# Fitting a minibinder to orotate phosphoribosyltransferase

How does a small protein grip a surface of flexible, oily side chains? This site on orotate phosphoribosyltransferase is rich in methionine and proline, interspersed with charged and polar groups that are costly to strip of water unless they find a partner.

Target sequence: MKLESKKVVIQKKDEQVYSFLNHLENFQKLMPESIEKFEMLGADAFVFALKGMPEIALERAEASAYRQMVLKAKDGKIPFLLKVDLESISENETQVQFCFEGNFNPMMAMMIKSPIAKFIETLADKMTIL

Starting binder, 91 residues: HILSEKEKTELLRKAFEAFIELLEKGGDDPALNKTKEVREARRKLKKAIKDLKKVKREDEKDENSKDIYRKRLLFEEYLNNPSGKKKFLSQ

In silico complex, binder last:
Amino acid sequence: MKLESKKVVIQKKDEQVYSFLNHLENFQKLMPESIEKFEMLGADAFVFALKGMPEIALERAEASAYRQMVLKAKDGKIPFLLKVDLESISENETQVQFCFEGNFNPMMAMMIKSPIAKFIETLADKMTIL
Amino acid sequence: HILSEKEKTELLRKAFEAFIELLEKGGDDPALNKTKEVREARRKLKKAIKDLKKVKREDEKDENSKDIYRKRLLFEEYLNNPSGKKKFLSQ
Repeated sequence: MKLESKKVVIQKKDEQVYSFLNHLENFQKLMPESIEKFEMLGADAFVFALKGMPEIALERAEASAYRQMVLKAKDGKIPFLLKVDLESISENETQVQFCFEGNFNPMMAMMIKSPIAKFIETLADKMTIL
Repeated sequence: HILSEKEKTELLRKAFEAFIELLEKGGDDPALNKTKEVREARRKLKKAIKDLKKVKREDEKDENSKDIYRKRLLFEEYLNNPSGKKKFLSQ
């Protein structure tokens, strides 16, 4: 299963956008209003929970500086990735898109597709109001 | 008798957690679905579904309760057919 947020343009340099995301505690500022828990697990991981959803732990994975950051499910029994793609449009404009990738049992996919789509759309929206 | 929004969402979260545990233990794998771990995880999901039945479908203007009801039905469907295929049940 692969879901993509809308692309948003942020009025900042790609280095600034990447630096914001590279401090994982800043993901708390991107969370939807339905957030019930957000906690850092050291500098390289965090756990969060949305209303009605299980706790999810994400940890730092691969990255390409100023172009992509990847978080992966930590200790998760169901592996998935949250990717953030950055593209410099101009000197002070950066396009951002969030991607969710994972392989799920068909029943699980039916249950989570809509909530995850809304979740990554909210992350994109919150990036624009920093 | 009437559940708060927080209580409803907590019941749903527990059902999701039980479902994930059941998948981890191999609940949809014929080779593993008779183990003690799967049987115990299945019982946890059944209990979580029973608790979800406390959420009334007829909260007319509450989209959260409608979503919880739909998800409960999907959890029940999984318990009856873990592979996602209809099984021949009559003998």

Every structure here, and every gain, loss or tie in binding, is computed rather than measured. Each mutant is compared with the parent sequence, the best design so far, and its substitutions carry forward only if it becomes the new parent.

## Mutant 1

Does S65E+R72L strengthen binding to the target?

Prediction: Yes, greatly. Neither original helix 3 residue has a steady partner, whereas E65 rests against target K51 and L72 against target M111. Glutamate plausibly suits the lysine's charge, and leucine the oily methionine. The binder also shifts, bringing its F16 onto target I112, so neither substitution can be credited alone. This becomes the parent sequence.

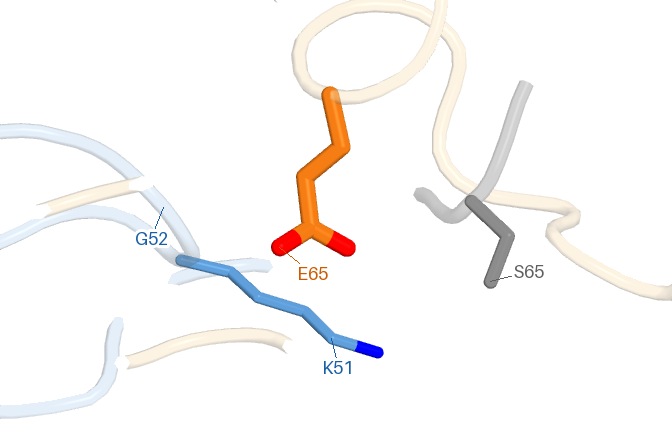
S65E near target K51 and G52, with the old binder laid onto the new pose, the old side chain gray, the new one orange and target residues blue. Dashes in these pictures mark polar contacts in a single prediction; the description keeps to bonds found in a majority of the models.

## Mutant 2

Does R13K+E17S weaken the interaction?

Prediction: No, it is essentially unaffected. In helix 1, lysine stays against target M53 but gives up arginine's hydrogen bond to that backbone and its salt bridge to target E36. The shorter S17 only grazes target P54. These losses seem to cost little, and the parent stays.

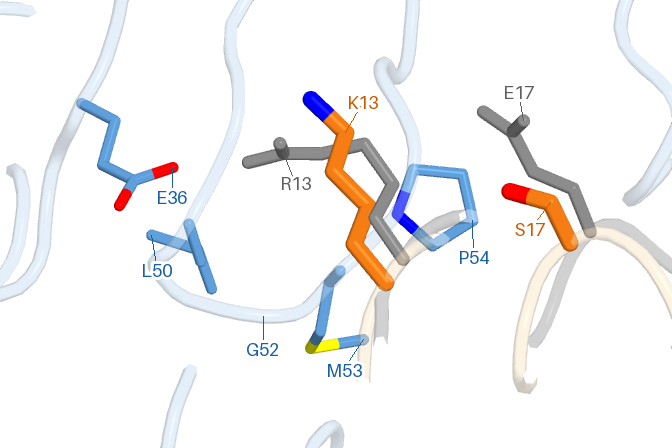
R13K+E17S beside target E36, M53 and P54.

## Mutant 3

Is binding lower or higher after L23D+E65D?

Prediction: Much lower. In helix 1, L23 touches target M107 and M108; aspartate gives up M107 and hydrogen-bonds to target N105. Binder D65 loses target K51, perhaps for lack of reach, and the binder repositions. Either substitution could be responsible.

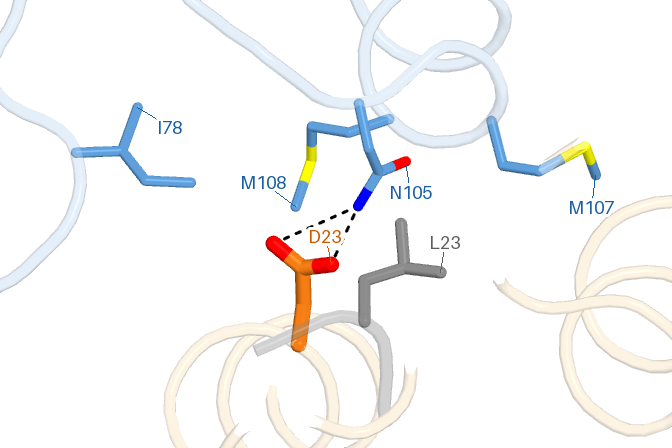
L23D among target I78, N105, M107 and M108.

## Mutant 4

For binding, is F75L+Q91E an improvement or a regression?

Prediction: A regression. F75 in helix 3 lies against target M107, and the binder's terminal Q91 against target M110. Their replacements hardly reach these partners, and binder K85 also leaves M107. Poorer coverage of the methionines may explain the decline.

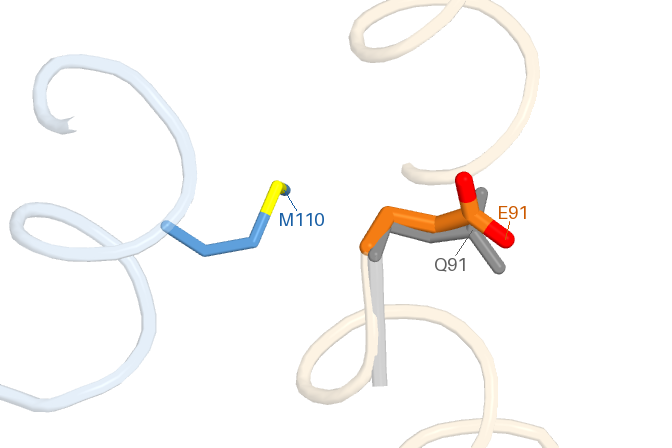
Q91E beside target M110.

## Mutant 5

Does T9S+G84L strengthen binding?

Prediction: Yes, it does. T9 in helix 1 leans on target K51, while serine merely brushes that area. Position 84 has no steady target contact before or after, so the contacts do not explain the gain. Leucine may stabilize helix 4 better than flexible glycine. Both substitutions enter the parent sequence.

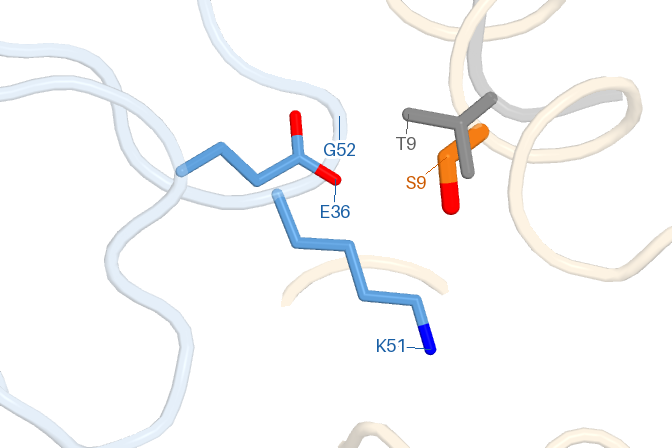
T9S near target E36, K51 and G52.

## Mutant 6

Does E17D+F88L weaken the interaction?

Prediction: No, it stays about the same. Binder D17 nearly loses target P54. In helix 4, L88 keeps phenylalanine's contacts with target M107 and M110 but not M111. A smaller hydrophobic residue seems adequate here, though the parent is retained.

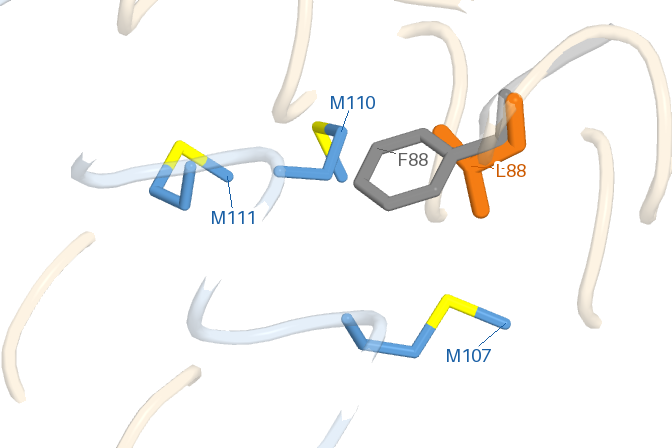
F88L against target M107, M110 and M111.

## Mutant 7

Is binding lower or higher after E65Q+D67E+F88K?

Prediction: Lower. Neutral Q65 still touches target K51 but cannot keep glutamate's salt bridge, and K88 abandons target M107, M110 and M111, probably a poor setting for a charge. E67 in helix 3 turns a glancing contact with target S114 into a hydrogen bond, apparently too little compensation.

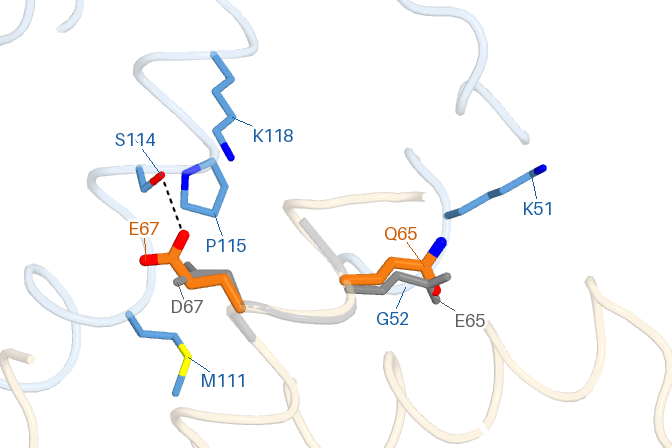
E65Q+D67E with target K51, S114 and P115.

## Mutant 8

Is F19H+F88L an improvement or a regression in binding?

Prediction: A regression. F19 in helix 1 spans target M107, M108 and M111, while the more polar histidine keeps only M111. Binder L88 again loses target M111. Since F88L is tolerated in mutant 6, suspicion falls on F19H, although the losses may compound.

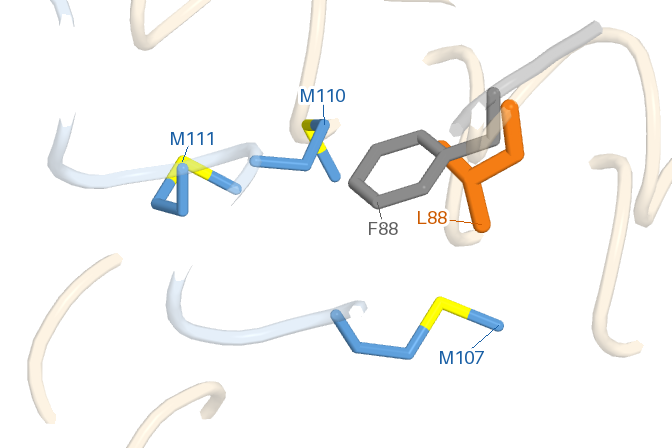
F88L beside target M107, M110 and M111.

## Mutant 9

Does V38I+E60F+F88Y strengthen binding?

Prediction: Yes, binding strengthens. Y88 preserves the ring's contacts with target M107, M110 and M111 and adds a hydrogen bond to the M107 backbone. That is a plausible cause, but binder positions 38 (helix 2) and 60 (a loop), both away from the interface, could contribute indirectly. All three substitutions join the parent sequence.

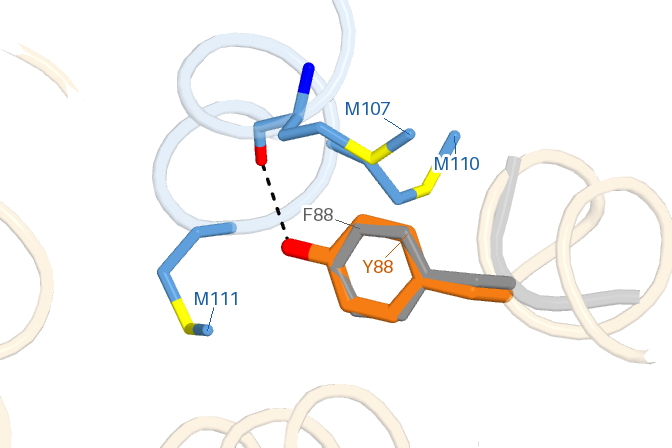
F88Y against target M107, M110 and M111.

## Mutant 10

Does I20L+L72Y weaken the interaction?

Prediction: Yes, it does. In helix 1, L20 trades target P54 for K77, while Y72 touches target M111 as leucine does. Binder F16 moves from target M53 and M111 to I78 and M108. Altered side-chain shapes may be disturbing their neighbors.

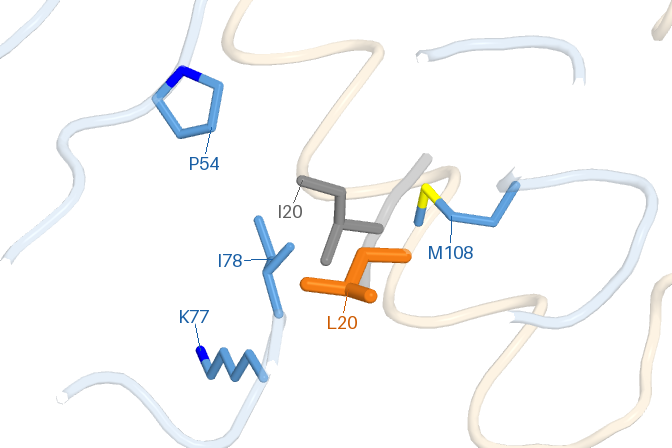
I20L among target P54, K77, I78 and M108.

## Mutant 11

Is binding lower or higher after L23Q+E63D+I68V?

Prediction: Neither; it is essentially the same. Q23 leaves target M107 and hydrogen-bonds to target N105, but binder D28 loses its own bond there, suggesting an even exchange. In helix 3, V68 keeps target M53 but loses P115, and position 63 still only skims target K118. The parent stays.

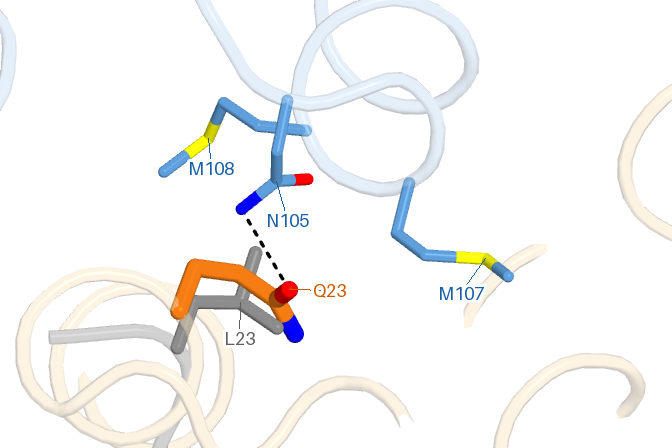
L23Q near target N105, M107 and M108.

## Mutant 12

For binding, is I68F+Y88F an improvement or a regression?

Prediction: A regression. F68 adds target M111 to isoleucine's contacts, while F88 keeps its methionine partners but loses the hydrogen bond to the target M107 backbone. This fits a useful role for the tyrosine hydroxyl, although the bulkier F68 could also be at fault.

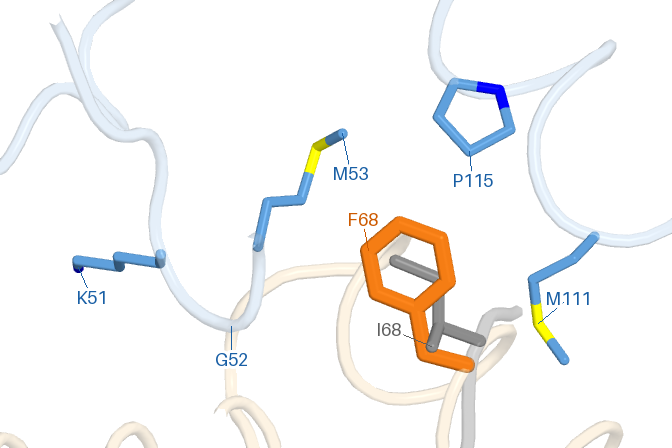
I68F among target M53, M111 and P115.

## Mutant 13

Does F19Y+E24T+K71Q strengthen binding?

Prediction: No, binding gets far weaker. Y19 hydrogen-bonds to the target M107 backbone but sheds packing against M107 and M108, and binder Y88 loses its bond there, perhaps through competition. Q71 in helix 3 drops lysine's bond to the target M110 backbone. Position 24 in helix 1 stays against target K77.

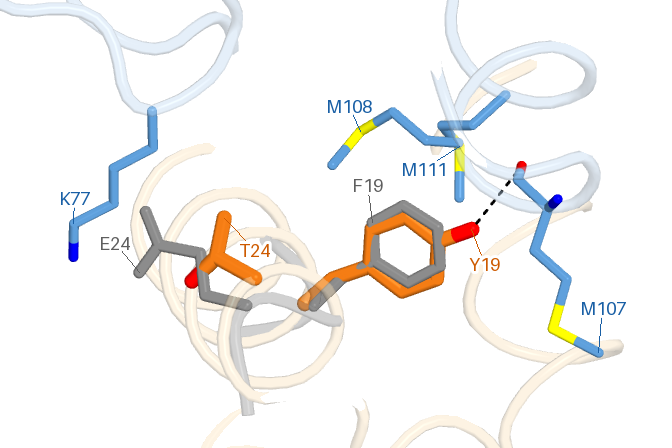
F19Y+E24T with target K77, M107, M108 and M111.

## Mutant 14

Does E65M+L89H weaken the interaction?

Prediction: Yes, it weakens. M65 retains target K51 and G52, and H89 in helix 4 adds target M110 to P106 and M107. The contacts alone offer no explanation; removing a charge near lysine or placing a polar ring on an oily patch may be costly.

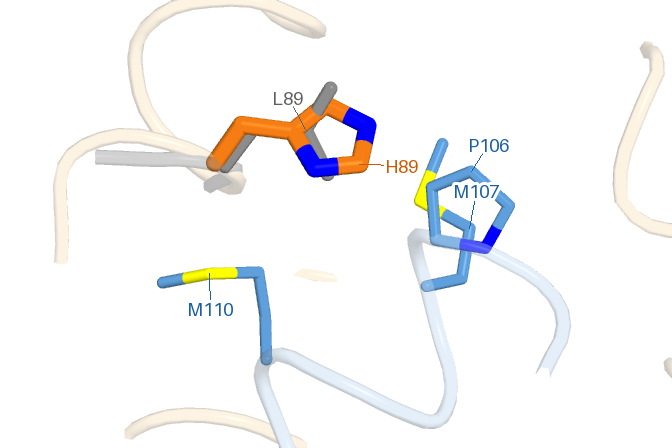
L89H beside target P106, M107 and M110.

## Mutant 15

Is binding lower or higher after F19L+E65D+Q91W?

Prediction: Much lower. L19 loses target M107 and M108, and D65 loses target K51 and G52, suggesting that both are too short. W91 touches target M110, as glutamine does. Binder R13 also loses its salt bridge to target E36, so the damage may be widely shared.

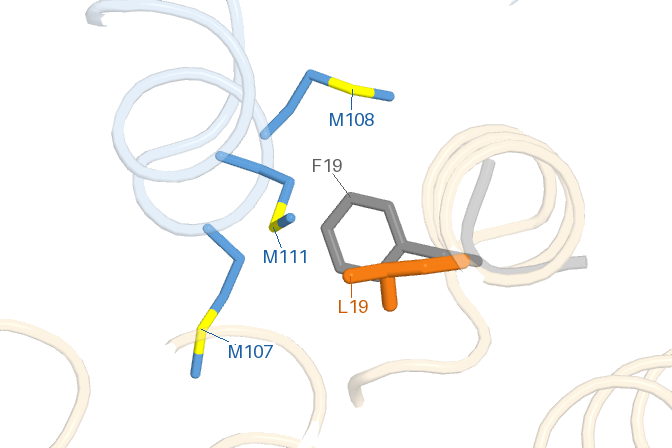
F19L near target M107, M108 and M111.

## Mutant 16

Is L3P+L72M an improvement or a regression in binding?

Prediction: Neither; it performs on par. Binder position 3, in a loop, has no steady target partner either way. M72 takes over leucine's contact with target M111, as might be expected of a similar hydrophobic side chain. The parent is unchanged.

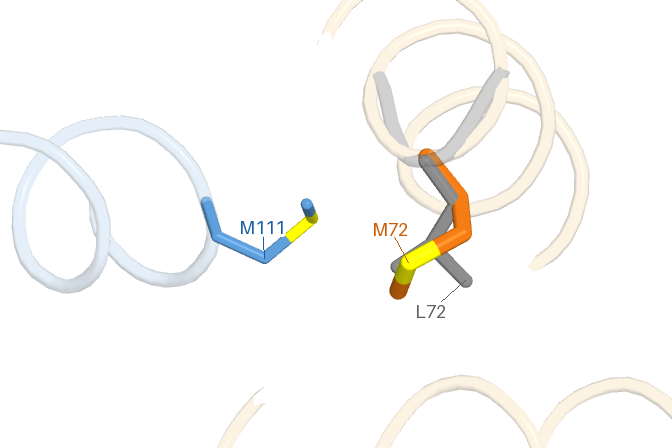
L72M against target M111.

## What this target wants

The best design overall is mutant 9, which carries T9S+V38I+E60F+S65E+R72L+G84L+F88Y. It has a confidently modelled interface and is predicted to bind far better than the start.

Final sequence: HILSEKEKSELLRKAFEAFIELLEKGGDDPALNKTKEIREARRKLKKAIKDLKKVKREDFKDENEKDIYRKLLLFEEYLNNPSLKKKYLSQ

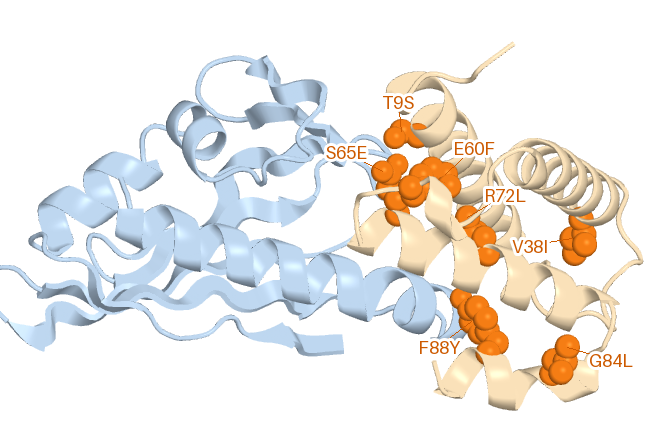
The final complex, with the target pale blue, the binder pale orange and side chains that differ from the start as orange spheres.

The predictions favor covering the target's methionines with well-fitted hydrophobic side chains, though combined substitutions make each preference an inference. On the binder, that means keeping F16, F19 and I20 in helix 1, leucine or methionine at 72, and F75 and L89 against target M107. Position 88 tolerates leucine, but tyrosine offers both packing and a backbone hydrogen bond. Among the binder's polar residues, the predictions favor E65 beside target K51 and K71 beside the target M110 backbone, while positions 13, 17 and 23 accept some substitutions.

They disfavor designs that shorten or neutralize binder E65, put lysine at 88, or make F19 smaller or more polar. A new hydrogen bond appears to offer little when it displaces an existing one or sacrifices hydrophobic contact.